Substitutions in a nanobody against a Helicobacter methyltransferase

The target was a class I SAM-dependent methyltransferase from Helicobacter sp.

Target sequence, possibly a single domain: MKKETIESIYNADFYKQQAQLSYQSATFILEYLKGVLPNLKSVIDVGCGVGTWLKAWKDLNPKIQIAGIDGNSVDEKYYWIPLSSYAEVNLTQPCANLLKQITSHFAPPQ

Starting nanobody, numbered sequentially rather than by an antibody scheme: QVQLQESGGGLVQAGGSLRLSCAASGSISSILSMGWYRQAPGKQRELLASIYISGVTNYADSVKDRFTISRDNAKNTVYLQINSLKPEDTAVYYCNSGNLSDDLRPEEYWGQGTQVTVSS

All complexes were modeled, and the binding outcomes drawn from them are predictions, not measurements.

1. The first trial made L100D/L104W/R105Y in CDR3, and predicted binding was greatly reduced relative to the starting design, the current lead. Leu100 had packed against the target's Lys16, Ala19, Gln20 and Trp80, and Leu104 against its Tyr15 and Lys16, whereas Arg105 made only marginal contact. The variant could not be placed reliably. Burying a carboxylate in place of Leu100 may have been costly, but the three effects could not be separated.

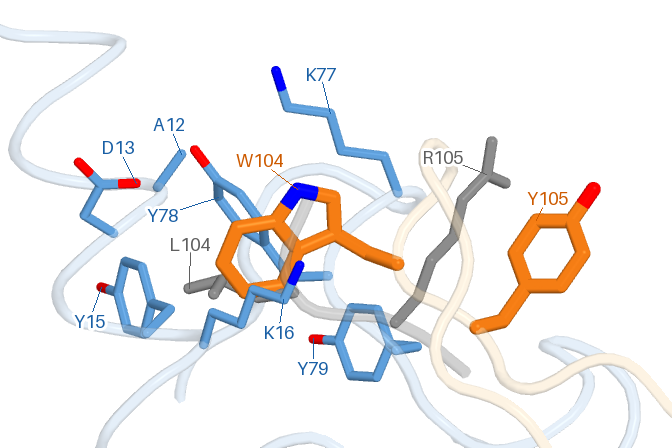
L104W and R105Y near the target's Tyr15, Lys16 and Tyr78, with old side chains gray, new ones orange and target residues blue. Each close-up shows one of several predicted models, with close polar atoms joined by dashes; the text follows the consensus of the predictions, so the two can differ.

2. With S30L/N58A, the nanobody was expected to be a much weaker binder. Ser30 in CDR1 had only grazed the target's Lys16 and Gln20, while Asn58 in CDR2 had hydrogen-bonded to the backbone of its Leu60. An alanine side chain cannot form such a bond, which offered one possible explanation, although no dependable pose emerged to test it.

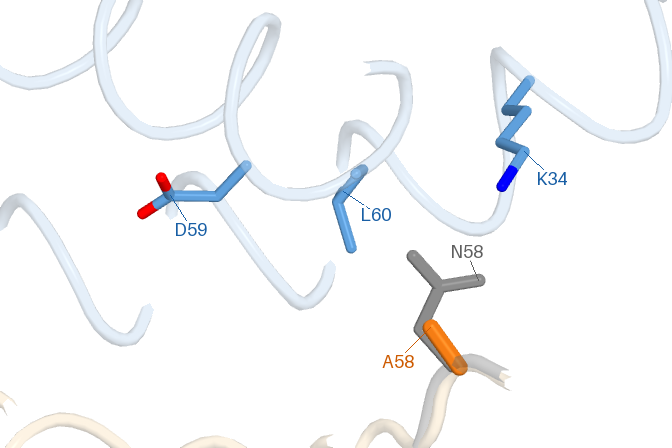
N58A overlaid on the lead's pose, with the target's Lys34, Asp59 and Leu60.

3. Y52Q/S54Y sharply reduced predicted binding. In CDR2, Tyr52 had lain against the target's Tyr23, Thr27, Asp59 and Leu60 and hydrogen-bonded to the Asp59 backbone. Ser54 had fitted against the target's Gln24 and Phe28, with a hydrogen bond to Thr27. The new arrangement was uncertain, but a tyrosine ring may have been too large for the serine's site.

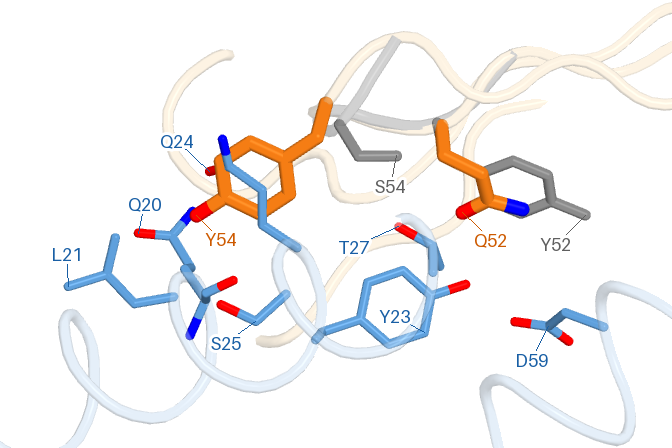
Y52Q and S54Y overlaid on the lead's pose, with the target's Tyr23, Gln24, Thr27 and Asp59.

4. The variant Y52T/S54W/P106L was also expected to be a far weaker binder. Besides changing the same CDR2 pair, it removed Pro106, which had rested on the target's Lys55 and Trp80. Tryptophan could have crowded position 54, and losing the rigid proline could have loosened CDR3. Without a credible complex, both remained conjectures.

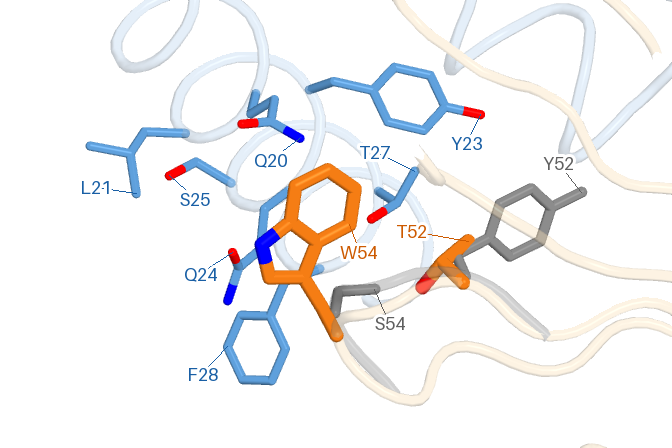
S54W and Y52T overlaid on the lead's pose, with the target's Tyr23, Gln24, Thr27 and Phe28.

5. After S30R/L32F/S54A, predicted binding fell steeply. Leu32 in CDR1 had nestled against the target's Gln20, Tyr23 and Trp80, a site that might not accommodate a rigid phenyl ring. Alanine at 54 lacked the hydroxyl that had bonded to the target's Thr27, and arginine added bulk and charge at peripheral position 30. No pose was secure enough to show which mattered.

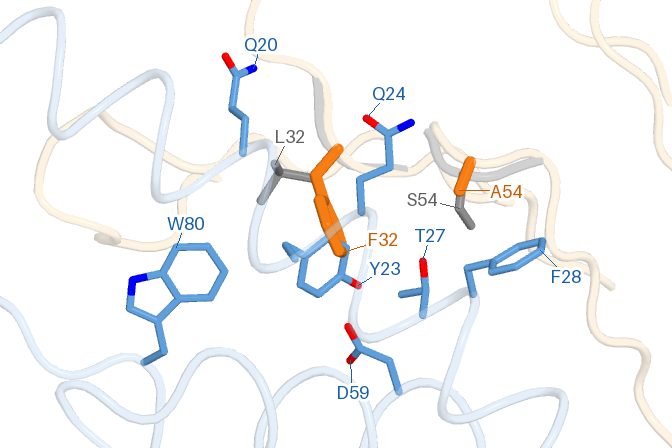
L32F and S54A overlaid on the lead's pose, with the target's Tyr23, Thr27 and Trp80.

6. L32V/R105Y gave a large reduction in predicted binding. Valine is shorter than leucine and may have failed to reach the target's Tyr23 and Trp80. Tyrosine also removed the charge of Arg105, which had skirted target residues Lys77 through Trp80. The variant's position was unresolved, and either substitution could have been responsible.

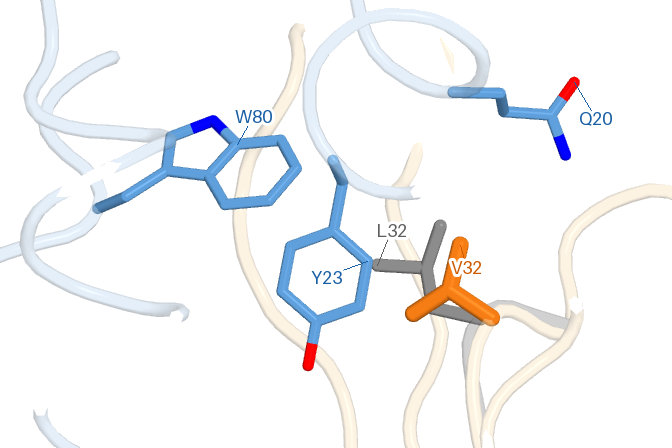
L32V overlaid on the lead's pose, with the target's Gln20, Tyr23 and Trp80.

7. Y52T alone left predicted binding essentially unchanged, and the starting design remained the current lead. Threonine merely brushed the target's Tyr23 and Thr27, giving up the ring's packing and the hydrogen bond to Asp59. Elsewhere, Ser54 lost contact with the target's Gln24, Leu100 with its Ala19, and Leu104 its backbone bond to Trp80. New packing may have compensated, as the nanobody's Leu47, Arg105 and Pro106 met the target's Pro62, Lys77 and Tyr78, respectively. Tyr52 thus appeared dispensable, which shifted suspicion in trial 4 toward S54W or P106L.

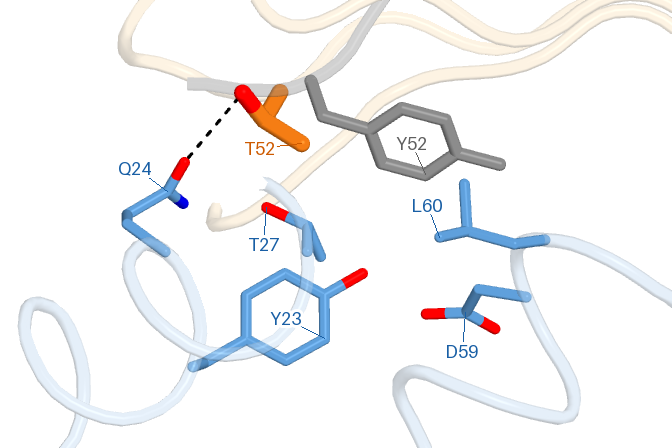
Y52T with the target's Tyr23, Thr27, Asp59 and Leu60.

8. The single substitution L100W was expected to make a much weaker binder. Leucine had fitted among the target's Lys16, Ala19, Gln20 and Trp80, and the tryptophan variant found no convincing pose. Since both residues are hydrophobic, the likely difficulty was the size and shape of the indole.

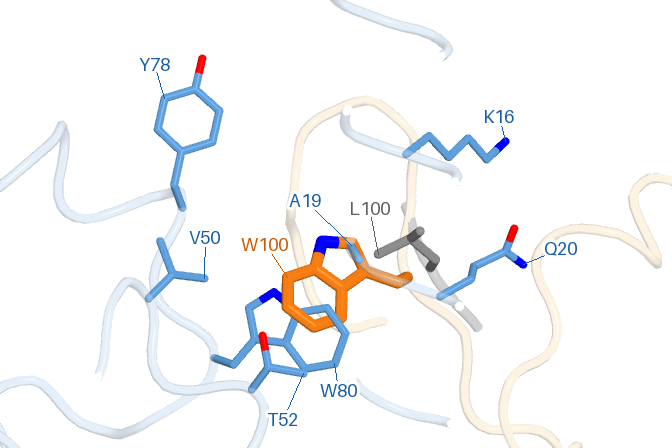
L100W overlaid on the lead's pose, with the target's Lys16, Ala19, Gln20 and Trp80.

9. With Y52D/N58L, predicted binding was greatly reduced. Aspartate would have brought a negative charge near the target's Asp59, where tyrosine and threonine had been neutral. Leucine could not reproduce the hydrogen bond from Asn58 to the target's Leu60 backbone. Both were plausible liabilities, though the complex was too uncertain to confirm either.

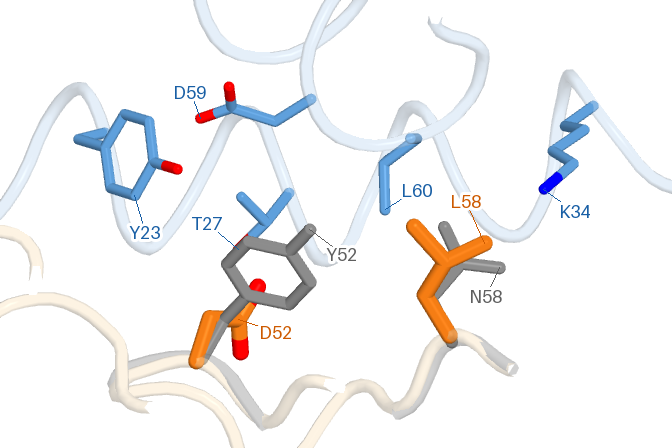
Y52D and N58L overlaid on the lead's pose, with the target's Tyr23, Asp59 and Leu60.

10. I31T/S54V/N58Q produced a nanobody expected to be a far weaker binder. Ile31 in CDR1 had made little contact beyond a slight approach to the target's Gln20. Valine removed the Ser54 hydroxyl, and glutamine moved the Asn58 amide outward by one methylene. No reliable pose was found, but since hydrogen bonds depend on distance and angle, both of these CDR2 bonds may have suffered.

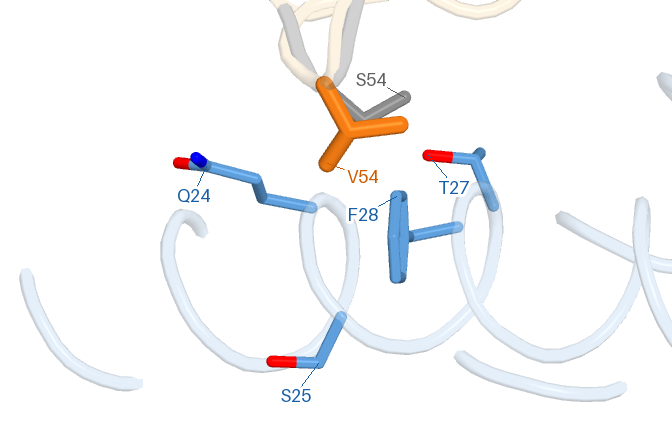
S54V overlaid on the lead's pose, with the target's Gln24, Thr27 and Phe28.

11. Predicted binding dropped sharply with I53N/L104R. Ile53 in CDR2 had packed on the target's Gln24, and asparagine offered less nonpolar surface. Leu104 had packed on the target's Tyr15 and Lys16 and bonded through its backbone to Trp80, roles that arginine could in principle retain. With the variant's placement in doubt, the loss could not be assigned to either substitution.

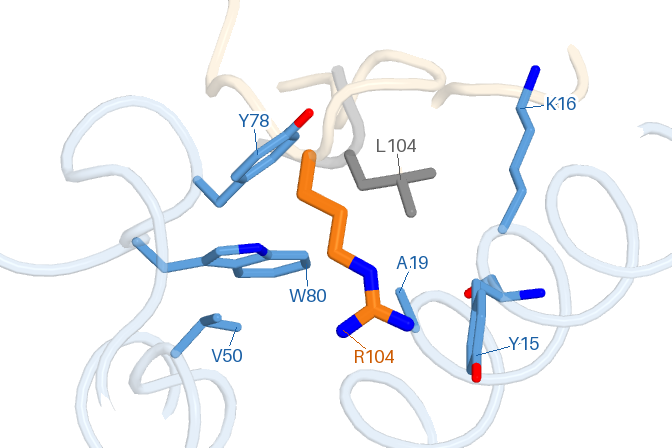
L104R overlaid on the lead's pose, with the target's Tyr15, Lys16 and Trp80.

12. V56W on its own greatly reduced predicted binding. The compact Val56 of CDR2 had sat against the target's Phe28 and Glu31. Although an aromatic neighbor for Phe28 might seem attractive, the variant had no well-defined pose, suggesting that there was too little room for an indole.

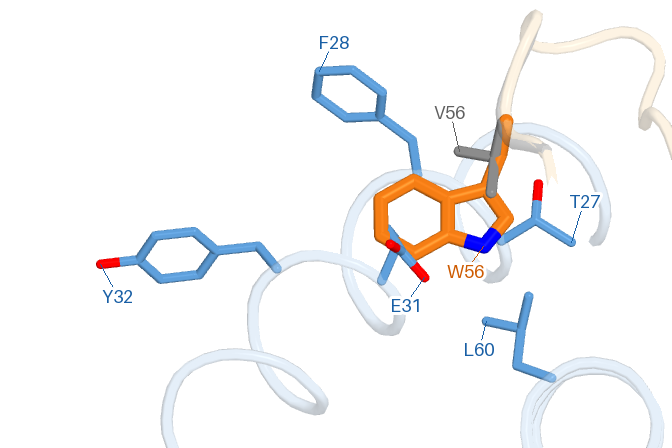
V56W overlaid on the lead's pose, with the target's Phe28 and Glu31.

13. D102E improved predicted binding, and the variant became the current lead. Asp102 in CDR3 had only skimmed the target's Lys16, and the longer glutamate made no persistent contact. The neighboring Asp103, however, now packed on the target's Tyr78. The benefit may have come indirectly from a change in loop shape, since contacts at position 102 did not explain it.

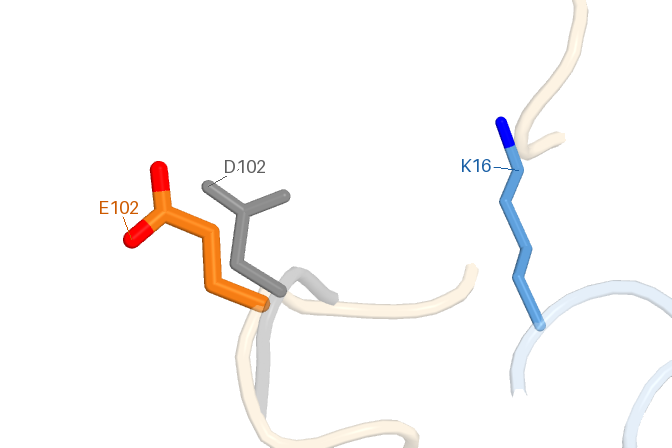
D102E with the target's Lys16.

14. Adding S30N/V56F to the new lead was expected to give a much weaker binder. Ser30 lay at the fringe of the interface, whereas Val56 contacted the target's Phe28 and Glu31. The variant could not be positioned with confidence. Given the result with tryptophan, an aromatic ring at 56 was the likelier cause.

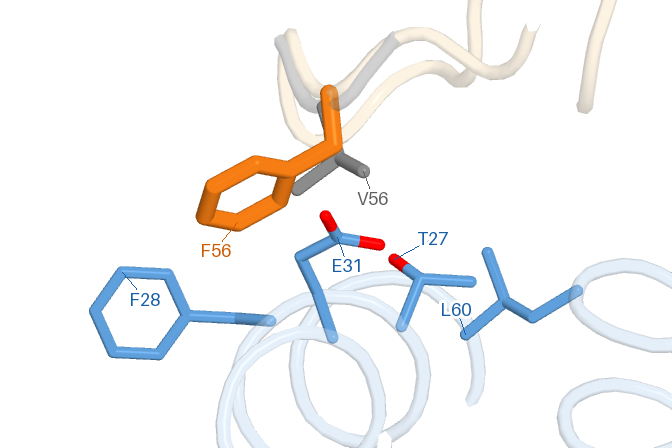
V56F overlaid on the lead's pose, with the target's Phe28 and Glu31.

15. S30N/Y52F/L100I left predicted binding about the same and was not carried forward. Asn30 was as peripheral as serine, supporting that reading of trial 14. Phe52 kept the packing on the target's Tyr23, Thr27, Asp59 and Leu60 but lacked the hydroxyl for the hydrogen bond. Ile100 retained the target's Lys16, Gln20 and Trp80 but lost Ala19, and the nanobody's Asp103 withdrew from Tyr78.

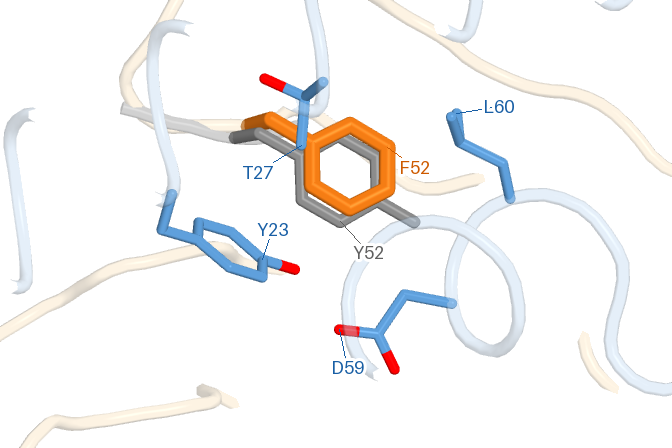
Y52F with the target's Tyr23, Thr27, Asp59 and Leu60.

16. With L100I alone, predicted binding was reduced. Isoleucine again missed the target's Ala19, while Asn58 and Asp103 lost their packing on its Leu60 and Tyr78, respectively. Branching closer to the backbone may have altered how the nanobody was seated. The comparison suggested that S30N, Y52F or both had offset this cost in trial 15.

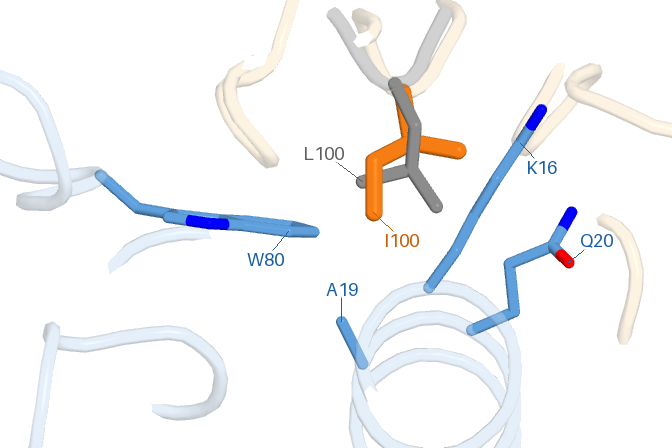
L100I with the target's Lys16, Ala19, Gln20 and Trp80.

17. The combination I31Y/Y52F/E108D was expected to be a stronger binder and became the current lead. Where Ile31 had scarcely reached the target's Gln20, Tyr31 hydrogen-bonded to it through the nanobody backbone, so any contribution from the ring was probably indirect. Phe52 preserved the packing of tyrosine without its hydrogen bond, and framework Leu47 gained contact with the target's Pro62. Position 108 made no lasting contact before or after. No single substitution could be credited.

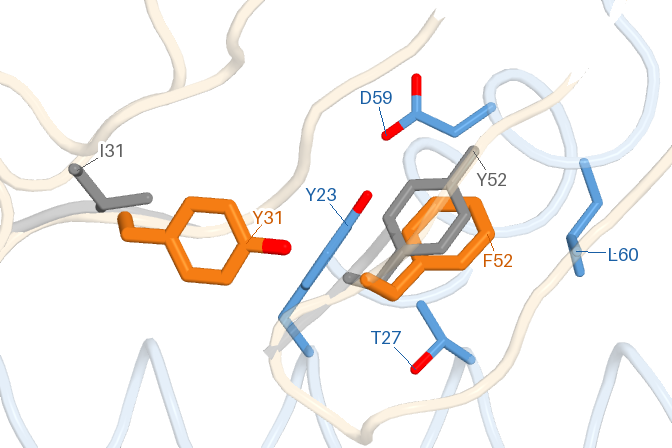
Y52F and I31Y, with the target's Tyr23, Thr27, Asp59 and Leu60.

18. G98E/L104R improved predicted binding and was carried forward. Gly98 in CDR3 had made no stable contact, whereas Glu98 formed a salt bridge with the target's Lys55, despite lying near the like-charged Asp59. Arg104 kept the packing on the target's Tyr15 and Lys16, presumably through its methylene chain, and the backbone bond to Trp80. Asp103 gained packing and a salt bridge with the target's Lys77, and Asn58 a bond to its Asp59 backbone, while Leu47 left Pro62 and Val56 left Phe28. The salt bridges may have driven the gain, but neither substitution was tested alone. The tolerance of arginine here pointed to I53N, or the different background, as the problem in trial 11.

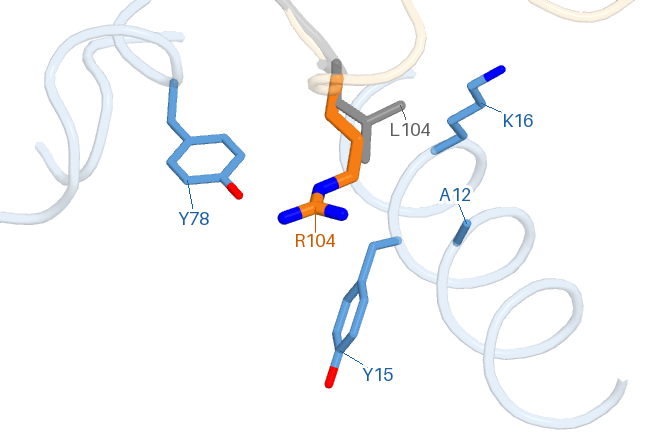
L104R with the target's Ala12, Tyr15, Lys16 and Tyr78.

The best design was the product of trial 18, carrying I31Y/Y52F/G98E/D102E/L104R/E108D. It was expected to be a far stronger binder than the starting nanobody, although its interface was modeled with only moderate confidence.

Final sequence: QVQLQESGGGLVQAGGSLRLSCAASGSISSYLSMGWYRQAPGKQRELLASIFISGVTNYADSVKDRFTISRDNAKNTVYLQINSLKPEDTAVYYCNSENLSEDRRPEDYWGQGTQVTVSS

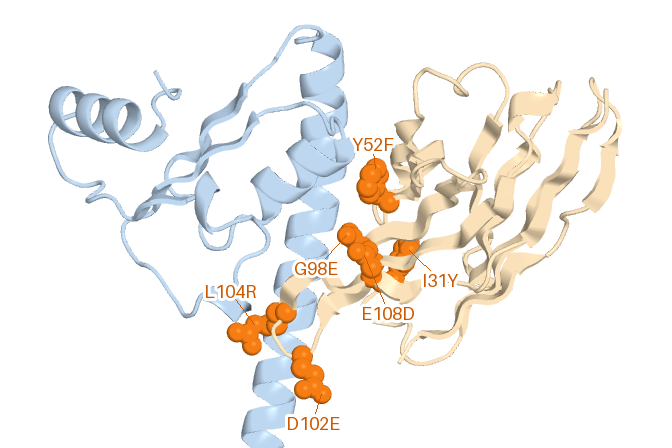
The final complex, with the target pale blue, the nanobody pale orange and side chains that differ from the start as orange spheres.

For this target, the predictions favored moderately sized nonpolar side chains around its Gln20, Tyr23 and Trp80, supplied by the nanobody's Leu32, Leu100 and Pro106. The evidence was clearest for leucine at 100, which outperformed both isoleucine and tryptophan. Backbone hydrogen bonds from nanobody positions 29 and 31 to the target's Gln20, and from 104 to its Trp80, accompanied this packing. Position 104 could hold leucine or arginine against the target's Tyr15 and Lys16.

In CDR2, the predictions favored a neutral residue at 52, with phenylalanine in the best design, followed by Ile53, a small hydroxyl at 54, compact Val56 and the amide of Asn58. Acidic residues at nanobody positions 98 and 103 complemented the target's Lys55 and Lys77, and glutamate was preferred to aspartate at 102. The clearest things to avoid were large aromatic side chains at 56 and 100. Replacing Leu32, Ile53, Ser54, Asn58 or Pro106 also coincided with large predicted losses, though always alongside other substitutions.